# Substitutions in a minibinder against an NADPH-dependent FMN reductase-like protein

The target is an NADPH-dependent FMN reductase-like domain-containing protein from Bdellovibrionota.

Target sequence: MKILSLCGSIREGSSSGLLLDAFRSVLPVGGEWSSVNLKSLPYFDPACQFSNVPAVVTEIRREAFLADYIAIATPEYAHGIPGILKNALEWLICEETMKKKVVLFVASPSGGEYVLQYLSETLRTMDLLLSAELTMVINNARNQLSADGTIDPGLKNSLIELSQHL

Starting binder sequence: PTIFEQLLERFFPIMRHLDRGENIDEALRLFEEMKELVKDSDDKDALRIVELAEREFGEFYAQ

Co-folded model of the target and the binder:
């Protein structure tokens, strides 16, 4: 199983990053995991969407095509998708991502209703596949995850249960 | 063109044919071309692309 991950926060030690690390830790040994460096992407330019595609974009599209799942973890910024994540998603409007399955984590104290609504619409427009079984909202992630790799047992069990739907 | 590019040139038309439920004979022909492209290859990414195409056919016929 190969997973390509997108983290909606660029800050080291972010709740979104720790969630992706925790999810990775409950997966079976021997799988492949790749992470997109969202900072490496140029601003989306529709003139380059399908011609003169930047090399870094071509590489992440190749990784997305080869992946079984795209895992996304994101905070909610101003009731919306973080700009750096949205930029990456715009580059990923391409044939390589059609019908890819998504694992979605939202780290939001407010329940993430707005980011879920807007992100779900964006992902649907990209022809990506969301399911309730592979979507999780975490409203107190800072208390359930620490930088030393400690995972709250309840969260760990929820991640294990989610992983059974892969 | 790279082997990856040659495989995708065939994979995406296969997906479109299967999604529309039409030109299935052409989709099968393109799949045979993909298998020929990788027949002597040990490139794991190339082999995986052929596996993904096989899964698409499996899902189509299971409907």
């Amino acid at each position: 199983m190969k997973i390509l991950s997108l983290c909606g926060s660029i800050r080291e030690g972010s709740s979104s990053g720790l969630l992706l690390d925790a999810f990775r830790s409950v997966l079976p040994v021997g799988g492949e995991w790749s992470s997109v460096n969202l900072k490496s992407l140029p601003y989306f330019d529709p003139a380059c969407q399908f011609s003169n595609v930047p090399a870094v974009v071509t590489e992440i599209r190749r990784e997305a095509f080869l992946a079984d799942y795209i895992a996304i973890a994101t905070p909610e910024y101003a009731h919306g998708i973080p700009g750096i994540l949205k930029n990456a998603l715009e580059w990923l409007i391409c044939e390589e991502t059609m019908k890819k399955k998504v694992v979605l984590f939202v780290a939001s104290p407010s329940g993430g209703e707005y980011v879920l609504q807007y992100l779900s619409e964006t992902l649907r427009t990209m022809d990506l596949l969301l399911s309730a079984e592979l979507t999780m909202v975490i409203n107190n992630a800072r208390n359930q995850l620490s930088a030393d790799g400690t995972i709250d047992p309840g969260l760990k069990n929820s991640l294990i249960e989610l992983s059974q739907h892969l | 063109p790279t082997i990856f590019e040659q495989l995708l040139e065939r994979f995406f038309p296969i997906m479109r044919h299967l999604d529309r439920g039409e030109n299935i004979d052409e989709a099968l022909r393109l799949f045979e071309e993909m298998k020929e492209l990788v027949k002597d290859s040990d490139d794991k990414d190339a082999l995986r692309i052929v596996e993904l195409a096989e899964r698409e056919f499996g899902e189509f016929y299971a409907q």

All structures and binding effects described here are computed, not measured.

## Asp19→Gln

The first candidate replaces Asp19 in helix 1 of the starting binder, which has no reliable placement on the target and so no assignable contacts. Predicted binding is essentially unchanged. The placement stays uncertain, and the starting design remains the template, the best design so far.

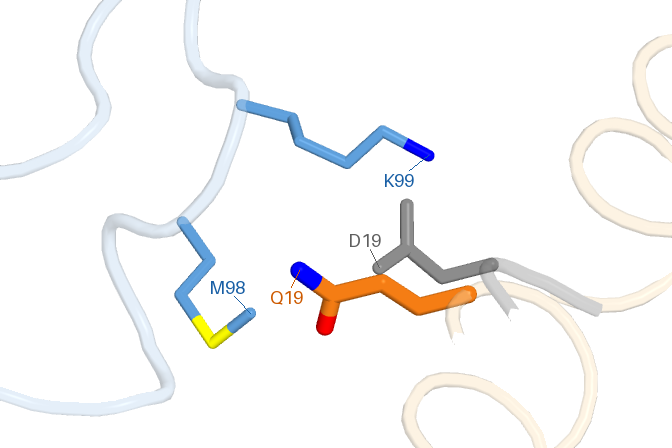
Asp19→Gln with target Met98 and Lys99, showing the old side chain in gray, the new one in orange and target residues in blue. These views use one predicted model apiece and draw its polar contacts as dashes; the discussion ignores those that don't recur across predictions.

## Arg55→Lys

Binder Arg55, in helix 3, also has no dependable partner. With lysine, the modelled interaction is about as strong as before. Keeping the charge on a different side chain does not settle the binder, and the template stays.

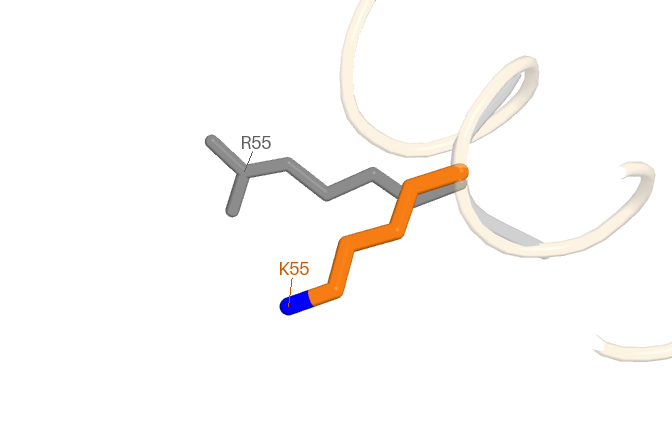
Arg55→Lys, with the old binder laid onto the new pose and no target residue close enough to draw.

## Arg55→Gly

This candidate removes the same side chain altogether. It comes out level in the prediction and is not kept. With the binder still unplaced, the tie says little about what arginine could contribute to a formed interface.

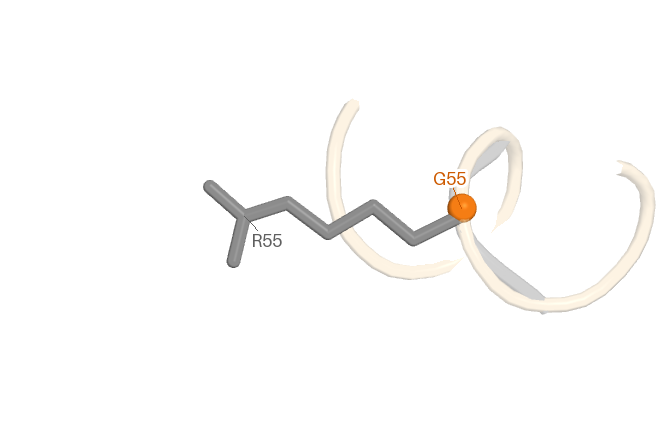
Arg55→Gly, with the old binder superposed on the new pose and no target residue near enough to show.

## Phe4→Met

Binder Phe4, early in helix 1 and without defined contacts, gives way to flexible methionine. The substitution is predicted to impair binding and is dropped. Neither version docks convincingly, so contacts cannot explain the loss.

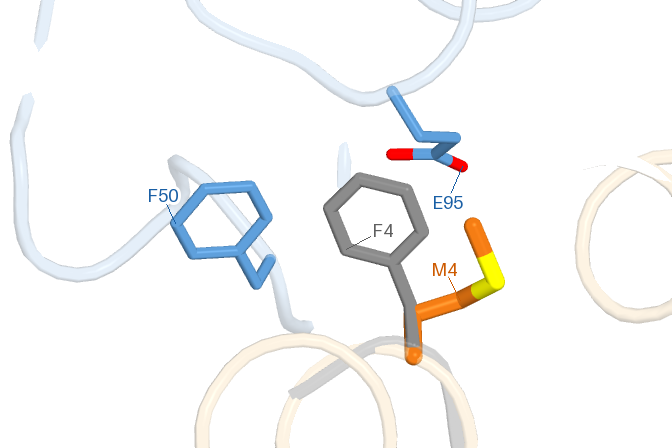
Phe4→Met with target Phe50 and Glu95, the old binder overlaid on the new pose.

## Met15→Gln

Binder Met15, in helix 1 and likewise without a known partner, becomes a polar residue of similar length. The modelled interaction gets much stronger, and this candidate becomes the template. The binder now has a defined position, with Gln15 against target Lys99. An amide may suit this charged loop better than a hydrophobic side chain does.

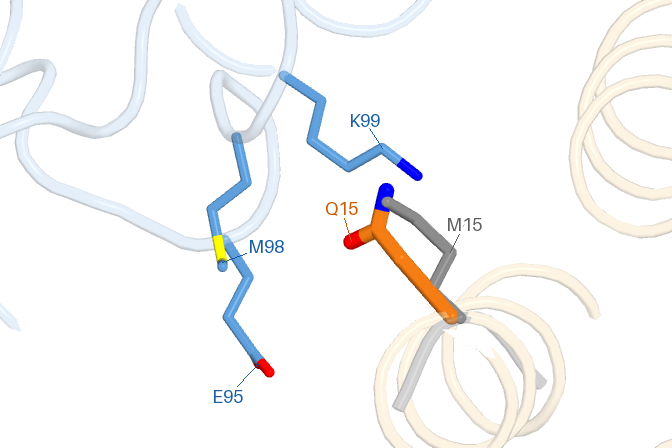
Met15→Gln with target Glu95, Met98 and Lys99.

## Glu56→Asp + Glu59→Asp

Both binder glutamates, in helix 3, form salt bridges with target Lys99. The candidate with two aspartates comes out far behind in the prediction and is discarded. Neither holds a steady target contact. Their shorter reach is a plausible cause, though aspartate is also less favorable in a helix, and the two substitutions cannot be judged separately.

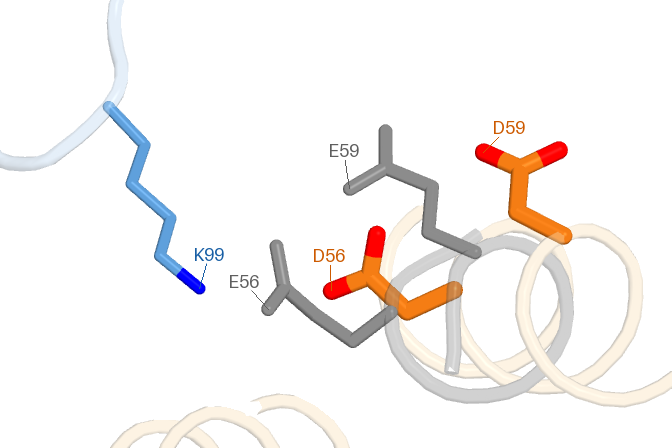
Glu56→Asp + Glu59→Asp with target Lys99.

## Arg48→Asn

Binder Arg48, in helix 3, lies against target Leu66, hydrogen-bonds to its backbone and forms a salt bridge with target Asp68. Asparagine is predicted to impair binding severely, so the template keeps arginine. The binder loses its defined placement, probably because a short, neutral side chain cannot supply arginine's combination of reach and charge.

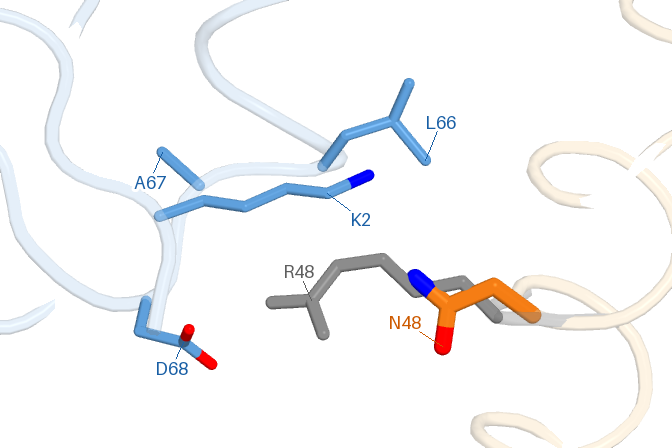
Arg48→Asn with target Lys2, Leu66, Ala67 and Asp68.

## Ile49→Ala

Binder Ile49, in helix 3, rests on target Phe65. Trimming it to alanine is predicted to improve binding greatly, and the candidate becomes the template.

Ala49 still touches Phe65, while binder Phe4, Asp45 and Leu52 gain contacts with target Phe65, Arg62 and Leu66, respectively. The smaller side chain probably lets both helices settle more closely around this target helix. The salt bridges from binder Glu56 and Glu59 to target Lys99 disappear, so a favorable pose does not always need them.

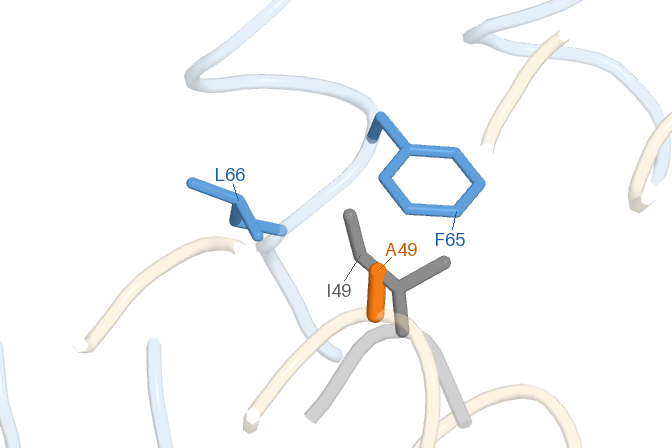
Ile49→Ala with target Phe65 and Leu66.

## Leu8→Met + Phe12→Lys

In binder helix 1, Leu8 touches target Phe65, and Phe12 spans target Phe65, Glu95 and Glu96. With both replaced, the modelled interaction gets much weaker, and the template is unchanged.

Met8 keeps its contact, while Lys12 leaves Phe65, touches Glu95 and forms a salt bridge with Glu96. Binder Glu56 regains target Lys99, but binder Leu52 loses target Leu66. The new charge pairs apparently cannot offset the lost hydrophobic contact, although this candidate cannot apportion the effect.

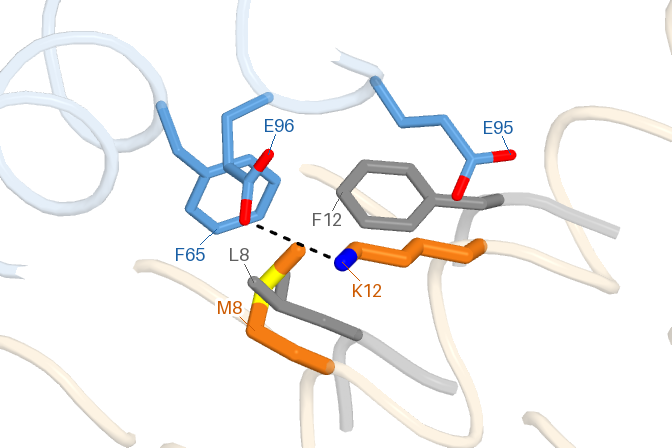
Leu8→Met + Phe12→Lys with target Phe65, Glu95 and Glu96.

## Leu8→Asn

Here only binder Leu8, which sits against target Phe65, is replaced. The candidate falls far behind in the prediction and is set aside. Asn8 merely grazes target Phe65 and Glu96, and added contacts from binder Asp19 and Glu56 to target Lys99 do not compensate. A short polar group is probably a poor cover for the aromatic ring.

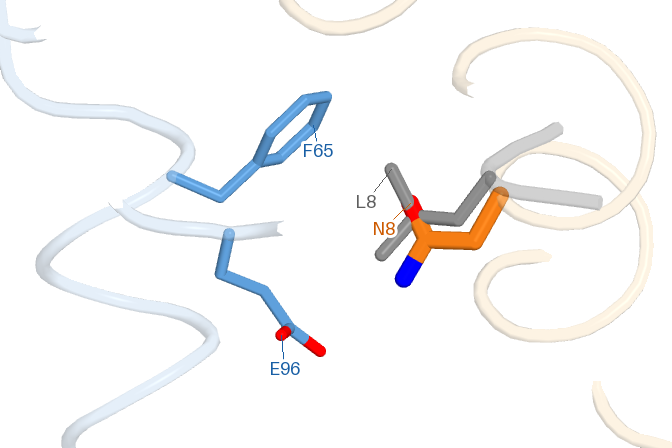
Leu8→Asn with target Phe65 and Glu96.

## Arg48→Glu

This substitution reverses the charge of binder Arg48, the partner of target Leu66 and Asp68. Predicted binding is much weaker, and arginine stays. Glu48 pairs with target Lys2 but sits near the like charge of target Glu32, and binder Ala49 loses target Phe65. Giving up arginine's contacts, along with this likely repulsion, seems to outweigh the new salt bridge.

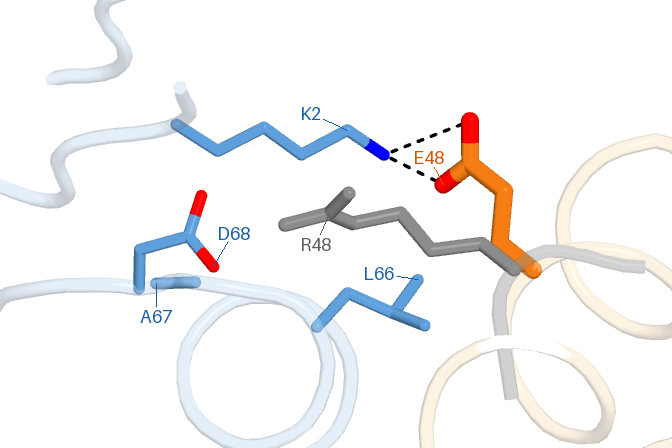
Arg48→Glu with target Lys2, Leu66, Ala67 and Asp68.

## Phe12→Lys

Binder Phe12, which contacts target Phe65, Glu95 and Glu96, now becomes lysine on its own. This is predicted to impair binding sharply and is not kept. Lys12 lies along Glu95 and hydrogen-bonds to its backbone but leaves Phe65. Binder Leu8 gains target Glu96, and binder Asp19 gains packing with target Lys99. This substitution alone suffices for a large loss, suggesting that aromatic contact matters more here than matching the nearby acids.

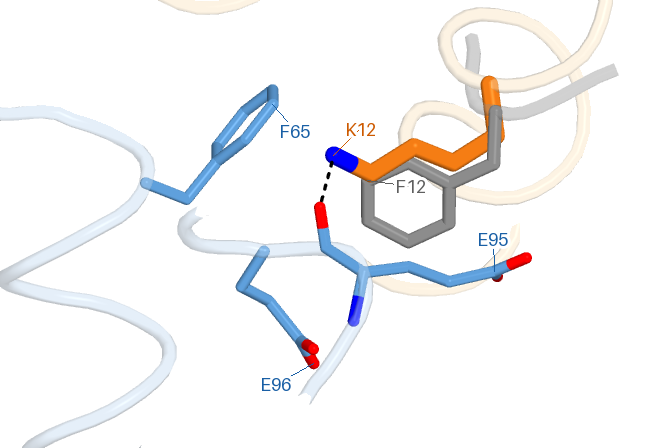
Phe12→Lys with target Phe65, Glu95 and Glu96.

## Leu52→Gln

Binder Leu52, in helix 3, covers target Phe65 and Leu66. With glutamine the modelled interaction gets far weaker, so leucine remains. Gln52 keeps Phe65 and hydrogen-bonds to target Lys100 but loses Leu66, while binder Arg48 adds a salt bridge to target Glu32. Placing an amide against this hydrophobic patch probably costs more than the polar contacts return.

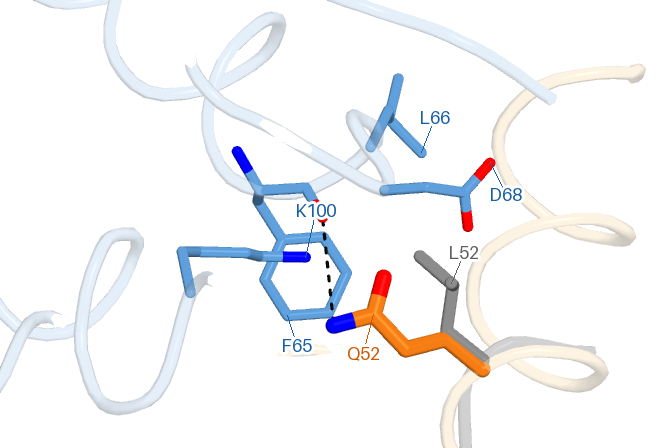
Leu52→Gln with target Phe65, Leu66, Asp68 and Lys100.

## Asp19→Lys

In the template, binder Asp19 forms a salt bridge with target Lys99. Reversing its charge leaves predicted binding about the same, and the template stands. Lys19 only brushes target Met98 and Asp127, and binder Leu52 loses target Leu66. Binder Glu56 and Glu59 now pair with Lys99, which may make up for the missing bridge.

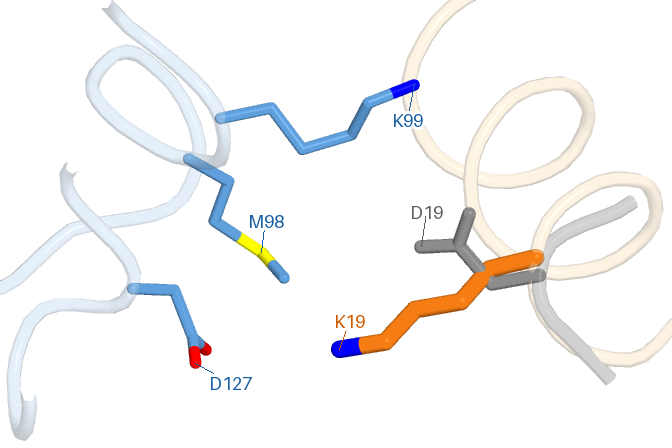
Asp19→Lys with target Met98, Lys99 and Asp127.

## Leu8→Lys + Phe11→Leu

Binder Leu8 and Phe11 both meet target Phe65 from helix 1. The double substitution comes out far behind in the prediction and is dropped. The binder no longer has a reliable position. A charge beside Phe65 would fit the earlier loss with Asn8, but the removal of the Phe11 ring may also contribute.

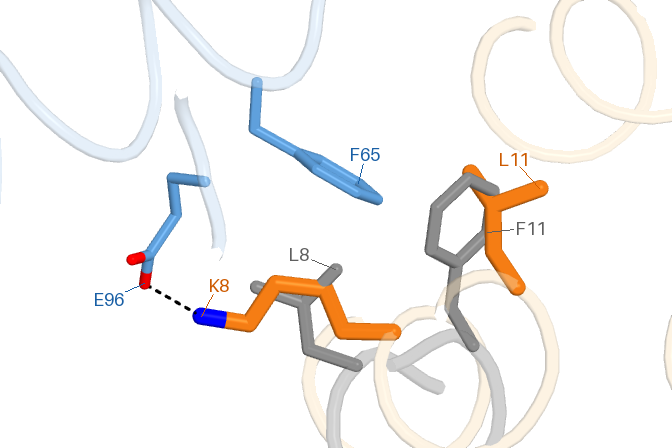
Leu8→Lys + Phe11→Leu with target Phe65 and Glu96.

## Phe12→Tyr

This candidate adds a hydroxyl to binder Phe12, the ring lying against target Phe65, Glu95 and Glu96. The modelled interaction gets much weaker, and phenylalanine is retained. Tyr12 touches the same residues, so the contacts do not explain the result. Perhaps the site tolerates neither tyrosine's hydroxyl nor lysine's charge.

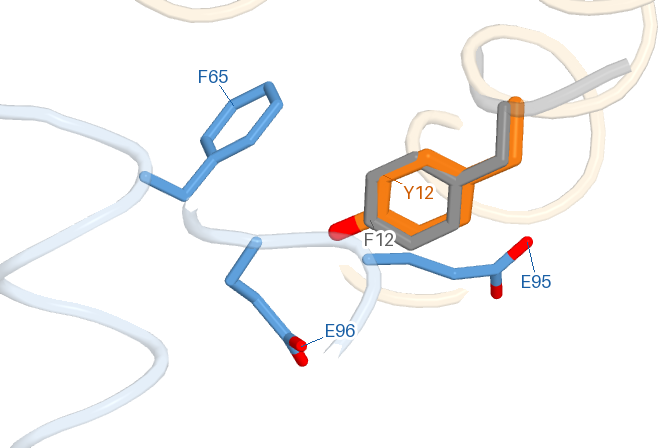
Phe12→Tyr with target Phe65, Glu95 and Glu96.

## Arg48→His

Histidine replaces binder Arg48, which engages target Leu66 and Asp68. It is predicted to impair binding, though not drastically, and is not adopted. His48 preserves the Leu66 packing and backbone hydrogen bond, and both it and binder Asp45 reach target Lys2. All the replacements tried here lack the Asp68 salt bridge, and keeping Leu66 may be why this one costs less.

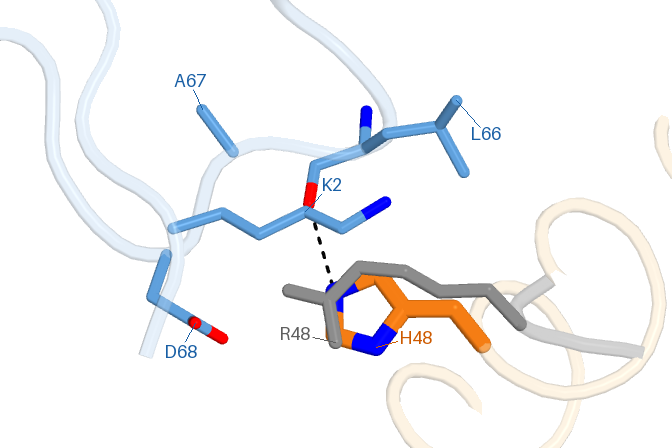
Arg48→His with target Lys2, Leu66, Ala67 and Asp68.

## Phe4→Val + Gln15→Val

Binder Phe4 spans target Arg62, Phe65 and Leu66, while binder Gln15 lightly contacts target Glu95, Met98 and Lys99. The pair of valines lands far behind in the prediction, leaving the template as it is.

Val4 reaches only Arg62, Val15 rests on Met98, and binder Glu56 regains Lys99. Reduced hydrophobic coverage, lost polarity at position 15 and valine's poor fit in helices could all contribute.

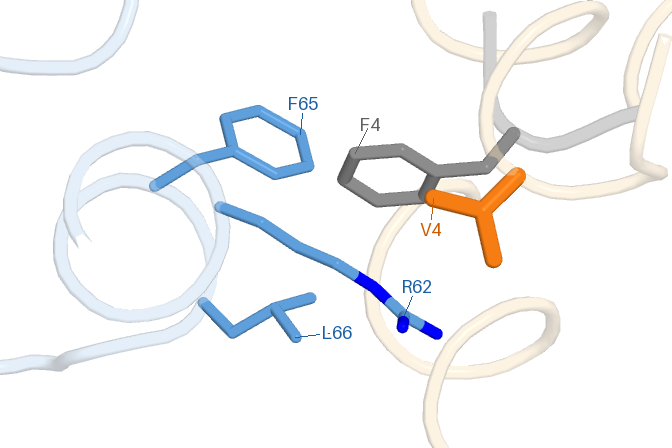
Phe4→Val with target Arg62, Phe65 and Leu66.

## Pro1→Met + Ala46→Asn

Neither binder Pro1, at the N-terminus, nor binder Ala46, in helix 3, makes a steady target contact. Together the substitutions are predicted to improve binding, and the candidate becomes the template. The new residues also lack steady contacts, while binder Glu56 regains target Lys99 and binder Leu52 loses target Leu66. That exchange also occurs in weaker candidates, so the gain is unexplained and cannot be credited to either substitution.

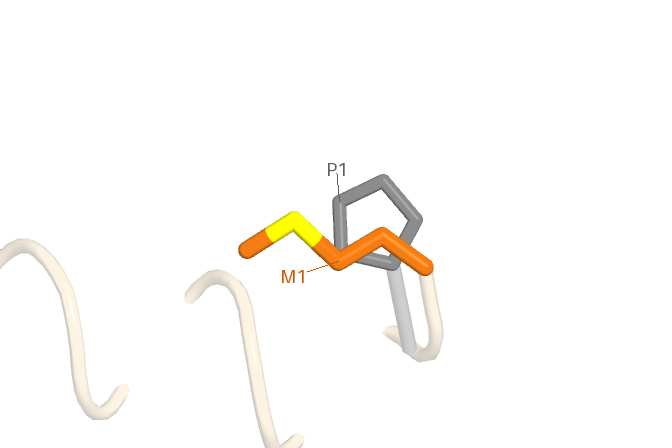
Pro1→Met, with no target residue close enough to draw.

## The final design and what the target favors

The best design carries Pro1→Met + Met15→Gln + Ala46→Asn + Ile49→Ala. It has a confidently modelled interface and is predicted to bind far better than the start.

Final binder sequence: MTIFEQLLERFFPIQRHLDRGENIDEALRLFEEMKELVKDSDDKDNLRAVELAEREFGEFYAQ

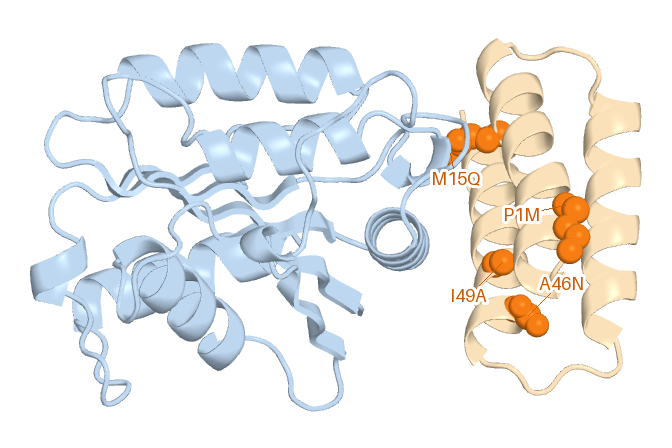
The final complex, with the target in pale blue, the binder in pale orange and side chains that differ from the start as orange spheres.

The predictions favor a hydrophobic cluster around target Phe65, built from binder Phe4, Leu8, Phe11, Phe12, Ala49 and Leu52. They prefer leucine at positions 8 and 52, phenylalanine at 12, and small alanine over isoleucine at 49. The evidence for the rings at 4 and 11 is less direct.

Beside this cluster, they favor arginine at binder position 48, engaging target Leu66 and Asp68, and glutamine over methionine at 15, next to target Lys99. Binder Asp19, Glu56 and Glu59 also pair with Lys99 in the final model, although Asp19 appears replaceable. Further salt bridges, whose value is not isolated, join binder Arg16, Lys44, Asp45 and Arg55 to target Glu95, Glu32, Arg62 and Asp68, respectively.

The predictions argue against shortening both Glu56 and Glu59, replacing Arg48, or putting polar groups at binder positions 8, 12 and 52, even where they offer a new hydrogen bond or salt bridge.